# Side-chain swaps in a minibinder against a Paenibacillus pyridoxamine 5'-phosphate oxidase-like protein

The target was a pyridoxamine 5'-phosphate oxidase-like domain-containing protein from Paenibacillus, possibly a single domain of it. Its site combined a helical stretch with neighbouring strands and a polar loop.

Target sequence: MDYKNEFYHTLDKTNEIALATAVAGLPNVRIVNFCYDASKPGILYFATDRENQKVAEFAQNNNVAFTTVPSDGSSVPHARSNHAVVHKSRYTIEEIKELFIQKNPGYDETLAAIGDTLDVFEIHIKDVFVIVDYKTAGPVSFEV

Starting 63-residue minibinder: GAVEEIERLLEKLEEYDGDPKFKERVDRKLRRLLDFAKENPGFQLKAVGNPYEDVERFIEIIQ

Predicted starting complex, target first:
């Protein structure tokens, strides 16, 4: 089983992840839309208003966890990680917008309304666990 | 439409007695969206989505 390939198949089946943070032991979680660039393995991109509370949380503790959120209500396949870090991307939203539009239906309307308030963030995955079905699951490492 | 919906949210926000910094962020974002909605008749508030988490959270609070 090629679990790296299965990870990307899983990402292609949804547009959202639940992204968890923790500051001083207090957890928080929210949904973010995401995209990825196939030429840059182990990186997920999301954009958010630069004044959102989650941005202040990342600055205090950049360790994050996530799970994919299946769009059809099923529990498999899915992928999750508690070994990833987030930081502000050097990409502006304008520089990377085509990946977001391609991945997220209606994102061009989001950009028209609020694009100038958004910063782009990168999730750098160290490892992720992929559950393909009830009998098939495995780890993927992106550490070098 | 989106103009009327945003105006209703701003009225509800005047009654909000929670975190004043959150209130300020939501107020600023709603007023920006109101201006945009007036210039863009087809705009729907749902188009902002989770990038505008503060607005989503406020809508949930007042439901």
């Amino acid at each position: 089983m090629d679990y790296k390939n299965e990870f990307y198949h899983t990402l292609d089946k949804t547009n959202e992840i639940a992204l968890a943070t923790a500051v001083a032991g207090l957890p928080n979680v929210r949904i973010v839309n995401f995209c990825y660039d196939a030429s840059k393995p182990g990186i997920l991109y999301f954009a958010t208003d630069r004044e959102n509370q989650k941005v202040a949380e990342f600055a205090q503790n950049n360790n994050v966890a996530f799970t994919t959120v299946p769009s059809d209500g099923s529990s498999v396949p899915h992928a999750r990680s508690n070994h990833a870090v987030v930081h502000k991307s050097r990409y502006t939203i304008e520089e990377i917008k085509e990946l977001f539009i391609q991945k997220n239906p209606g994102y061009d309307e989001t950009l028209a309304a609020i694009g100038d308030t958004l910063d782009v963030f990168e999730i750098h995955i160290k490892d992720v666990f992929v559950i393909v079905d009830y009998k098939t699951a495995g780890p993927v490492s992106f550490e070098v | 439409g989106a103009v009327e919906e945003i105006e209703r949210l701003l009225e509800k926000l005047e009654e909000y007695d929670g975190d004043p910094k959150f209130k300020e962020r939501v107020d600023r974002k709603l007023r920006r969206l109101l201006d945009f909605a007036k210039e863009n008749p087809g705009f729907q508030l749902k188009a902002v989505g989770n990038p505008y988490e503060d607005v989503e959270r406020f809508i949930e609070i007042i439901q």

Initially, binder helix 2 ran from target D49 and E51 to target A112, A113 and D116. Helix 3 lay between target I114 and the strand carrying N33, and helix 4 met target R30 and K54.

A script chose the swaps, applying each step to the best design so far, called the reference. All structures and binding outcomes were predictions, untested by experiment.

## Step 1: G49L

G49L left predicted binding about the same, and the reference was kept. Neither glycine nor leucine at this helix 3 position held a lasting target contact, which may explain why the added bulk was tolerated.

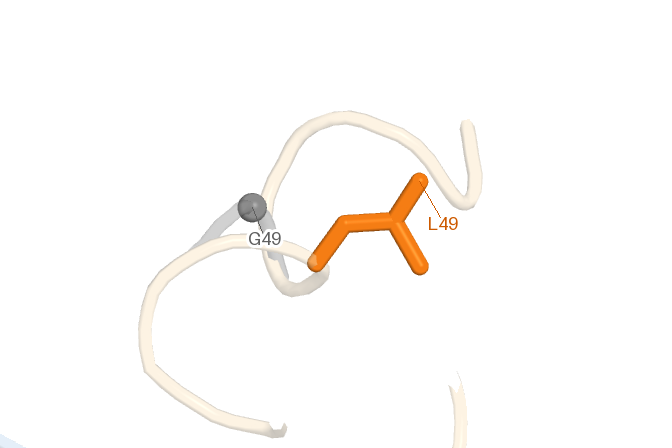
G49L, with the old residue gray and the new one orange; target residues, blue in close-ups, are too distant to appear here. Dashes in these pictures mark polar contacts in a single prediction; the discussion ignores those that don't recur across predictions.

## Step 2: N50P

N50P gave a predicted loss. Binder N50 had rested against target I31 and V32 and hydrogen-bonded to the side chain and backbone of N33. Proline touched I31 and N33 but has no hydrogen-bond donor, so the missing polar bonds were a plausible cause.

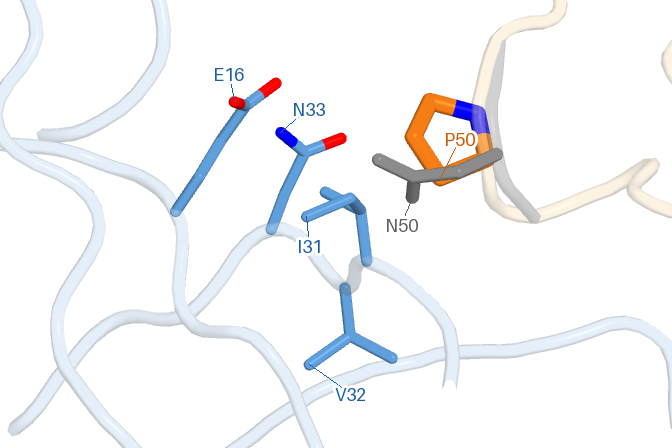
N50P beside target E16, I31, V32 and N33.

## Step 3: V48M

With V48M, the design was less likely to bind, by the model. Valine in helix 3 had touched only target I114, whereas methionine also reached T110 and A113. However, binder N50 lost its bond to the target N33 backbone, and binder E53 left target R30. The longer side chain may have gained contact at its neighbours' expense.

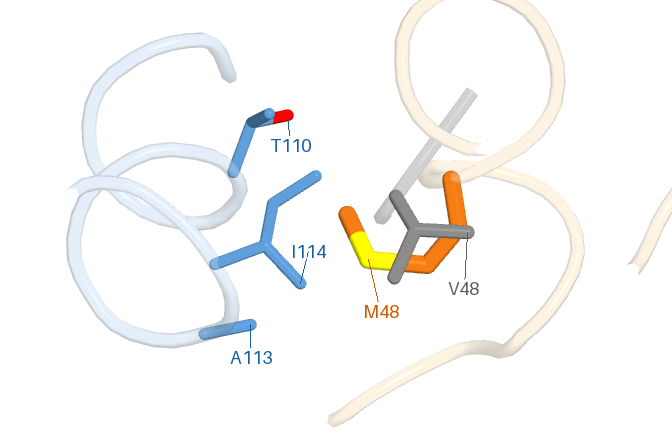
V48M with target T110, A113 and I114.

## Step 4: A47L

A predicted loss followed A47L. Like alanine, leucine lay against target E109 and bonded through its backbone to target T110. The unchanged contacts did not explain the result.

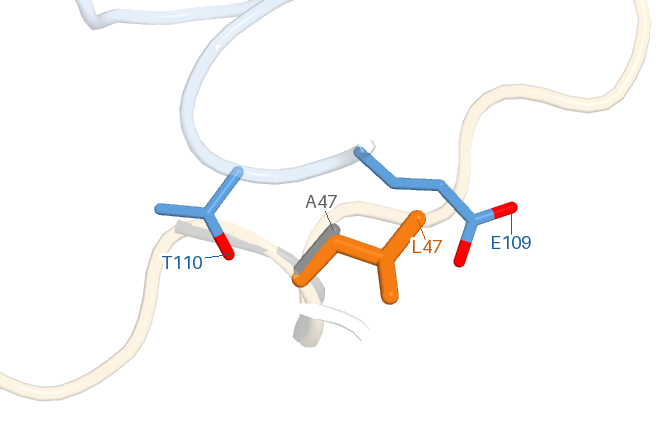
A47L near target E109 and T110.

## Step 5: V48L

V48L produced a large predicted loss. Leucine kept the contact with target I114, but the bond from binder N50 to the target N33 backbone again disappeared. Leucine branches farther from the backbone than valine and may have fitted poorly, although such modest contact changes hardly accounted for the size of the loss.

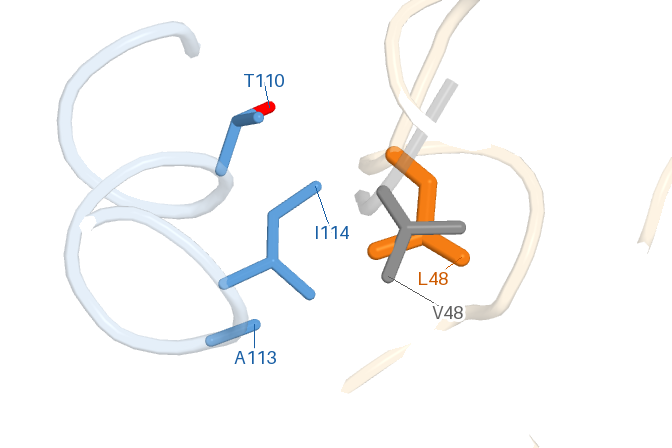
V48L alongside target T110, A113 and I114.

## Step 6: R32T

The model judged R32T less likely to bind. Arginine had reached from helix 2 to form a salt bridge with target D116 and lie against T117. Short, uncharged threonine kept neither contact, suggesting that reach and positive charge mattered here.

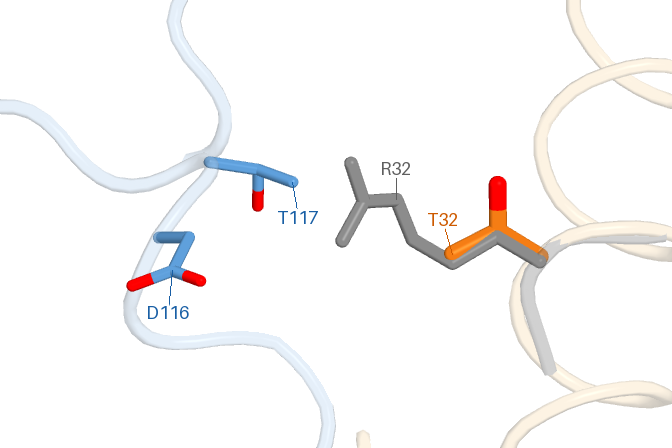
R32T with target D116 and T117.

## Step 7: V48D/E53W

The pair V48D/E53W brought a large predicted loss, and the binder could no longer be placed reliably. Aspartate put a charge where valine had met hydrophobic target I114, while tryptophan removed the charge that had paired with target K54. Either swap, or both, could have been responsible.

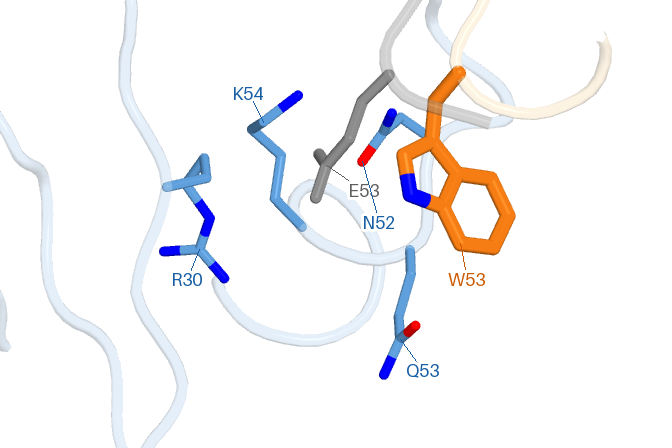
E53W with target R30, N52, Q53 and K54.

## Step 8: F43V

F43V made binding far less likely, by the model, and left the binder's position uncertain. The loop phenylalanine had leaned on target A113. Valine may have been too short to replace it, or the ring may also have supported the binder's own fold.

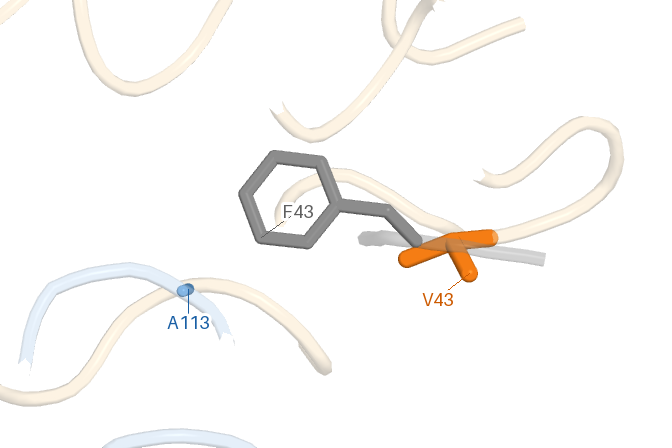
F43V near target A113.

## Step 9: E53Y

E53Y led to a large predicted loss, with no dependable bound arrangement. Binder E53 had lain against target R30 and formed a salt bridge with K54. Both designs with a neutral aromatic here fared poorly, consistent with this basic patch favoring an acidic partner.

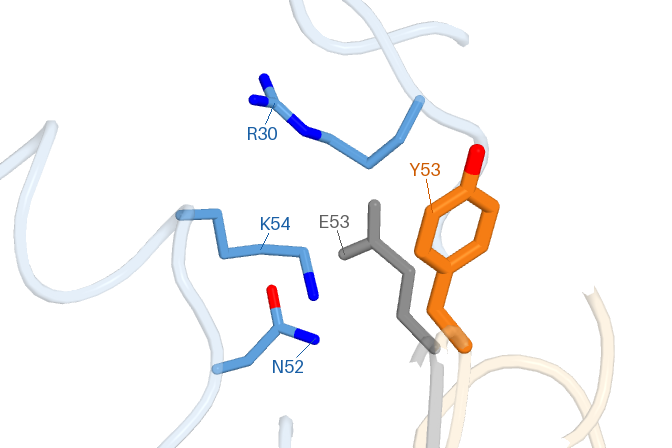
E53Y beside target R30, N52 and K54.

## Step 10: V48K

For V48K, the outcome was a predicted loss. Lysine gave up target I114 and only grazed E16, and the binder shifted. Binder N50 found new bonds to target A47 and T48, but contacts from binder R32, F43 and A47 to the target's helical stretch were lost. A long, charged side chain seemed ill suited to valine's nonpolar seat.

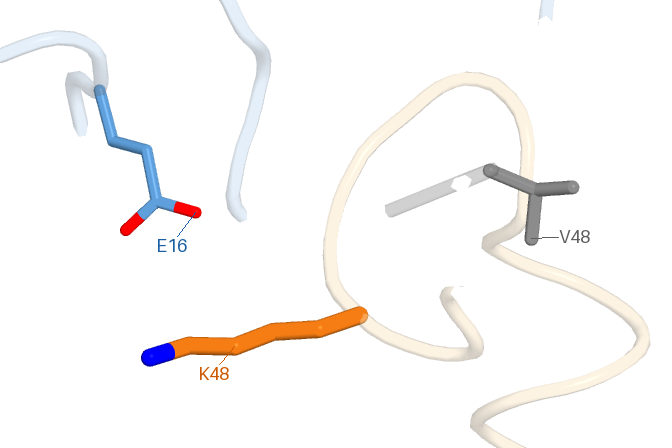
V48K near target E16, with the old binder superimposed on the new pose.

## Step 11: R32N/N50L

R32N/N50L lowered the modelled likelihood of binding. Asparagine at binder position 32 lost target D116 and T117. Leucine at 50 still touched target I31 and V32 but made no hydrogen bonds to N33. Both swaps removed polar contacts, and their shares of the loss could not be separated.

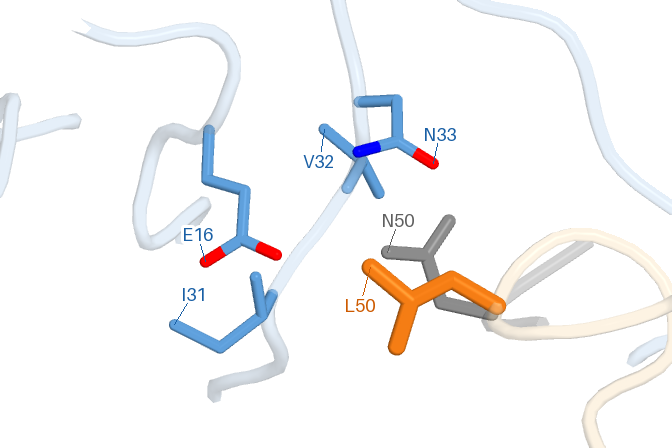
N50L with target E16, I31, V32 and N33.

## Step 12: F36Y

F36Y gave a predicted gain and became the reference. Tyrosine covered target A112 and A113 just as phenylalanine had, the small alanines leaving room for a flat ring. The hydroxyl made no identified bond, so the contacts left the gain unexplained.

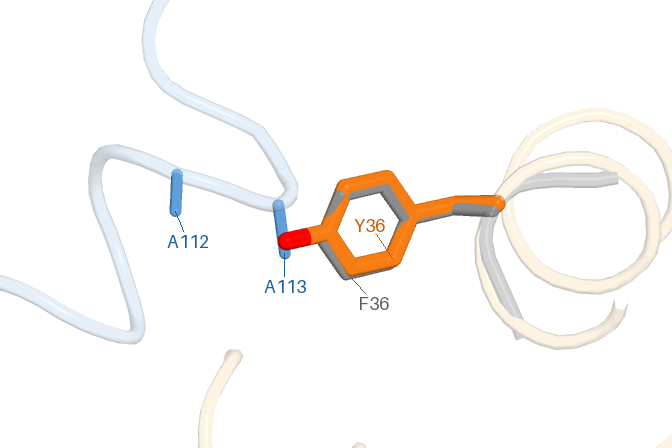
F36Y beside target A112 and A113.

## Step 13: K29R/P51E

With K29R/P51E, the design was more likely to bind, by the model, and both swaps joined F36Y in the reference. Binder K29 had paired with target D49; arginine, with its broader charged group, bridged both target D49 and E51 and touched T117.

At binder position 51, glutamate retained proline's backbone bond to target D49 and its contact with L118. It added hydrogen bonds to target N33 and Y107 and lay along Y107 and T110, linking the strand and helical sides of the site. Either set of new contacts could have produced the gain.

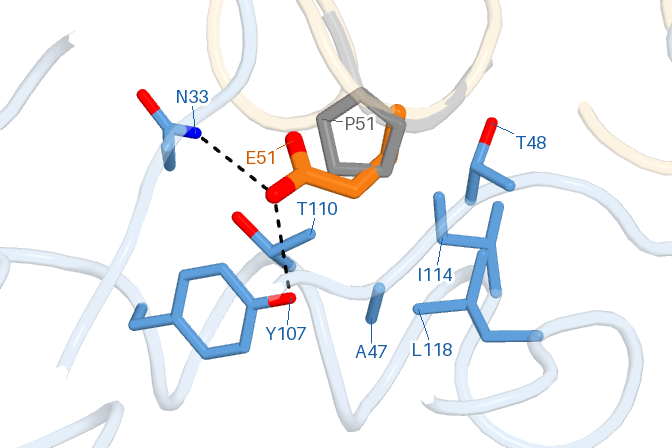
P51E among target residues including N33, Y107, T110 and L118.

## Step 14: R29K/A47G

R29K/A47G resulted in a predicted loss and was not kept. Lysine still bridged target D49 and E51 but lost T117, as did binder Y52. Glycine preserved the backbone bond to target T110 but lacked the methyl group to rest on E109, and it may have loosened helix 3. Because the swaps came together, this step did not isolate the value of binder R29.

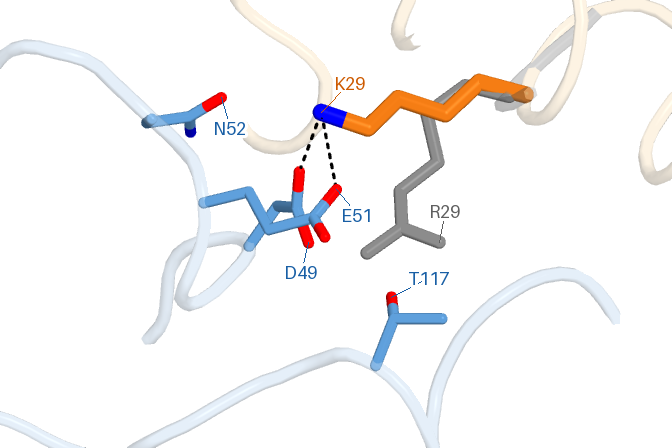
R29K with target D49, E51, N52 and T117.

## Step 15: R25Y

R25Y yielded a predicted gain and was carried forward. Arginine in helix 2 had touched target E51 without forming a salt bridge. Tyrosine kept that contact and also lay against target D49 and hydrogen-bonded to it. A ring bearing a donor apparently served this acidic patch better than another positive charge beside binder R28 and R29.

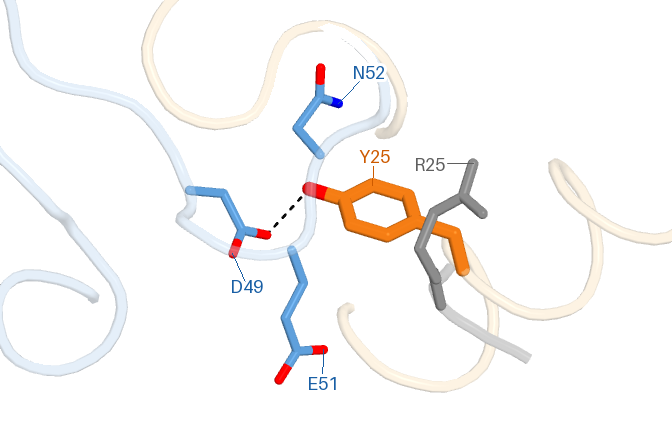
R25Y near target D49, E51 and N52.

## Step 16: Y52V

Y52V caused a large predicted loss. The loop tyrosine had spanned target D49, I114 and T117, with a hydrogen bond to T117. Valine only brushed I114, and binder R29 also lost T117. The smaller side chain probably left a gap between the two sides of the site.

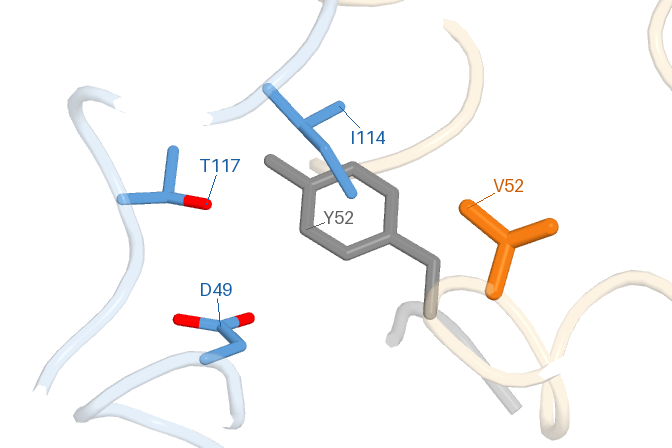
Y52V with target D49, I114 and T117.

## The final design: R25Y/K29R/F36Y/P51E

The best design was the reference from step 15, which was far more likely to bind than the start, by the model, and had a confidently predicted interface.

Final sequence: GAVEEIERLLEKLEEYDGDPKFKEYVDRRLRRLLDYAKENPGFQLKAVGNEYEDVERFIEIIQ

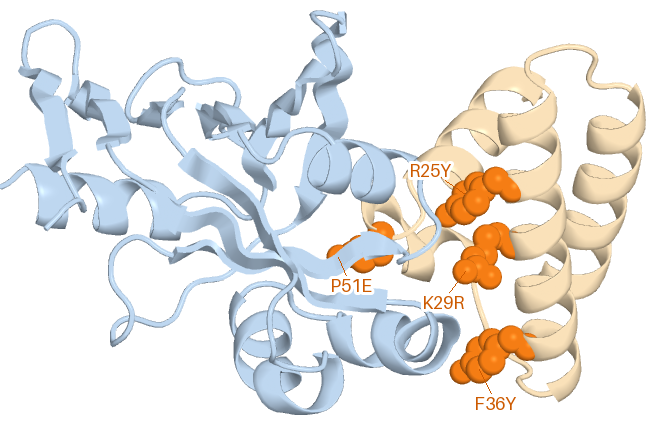
The final complex, with the target pale blue, the binder pale orange and side chains that differ from the start as orange spheres.

## What the predictions favored

Along binder helix 2, the predictions favored tyrosine at 25 and arginine at 32, facing target D49 and D116 respectively, and tyrosine at 36 over target A112 and A113. Binder R28 and R29 supplied further salt bridges to the acidic patch, although R28 was never varied and R29 was never tested alone.

In and around helix 3, the preferred binder had phenylalanine at 43, alanine at 47, compact valine at 48 against target I114, and a hydrogen-bonding asparagine at 50 against target N33. Binder E51, introduced together with R29, reached target N33 and Y107. Beyond it, the model favored tyrosine at 52 across the site and an acidic residue at 53 beside target K54.

The changes to avoid, by these predictions, were longer or charged side chains at binder position 48, leucine at 47, loss of hydrogen bonding at 50, shorter side chains at 32, 43 or 52, and an aromatic in place of the acid at 53.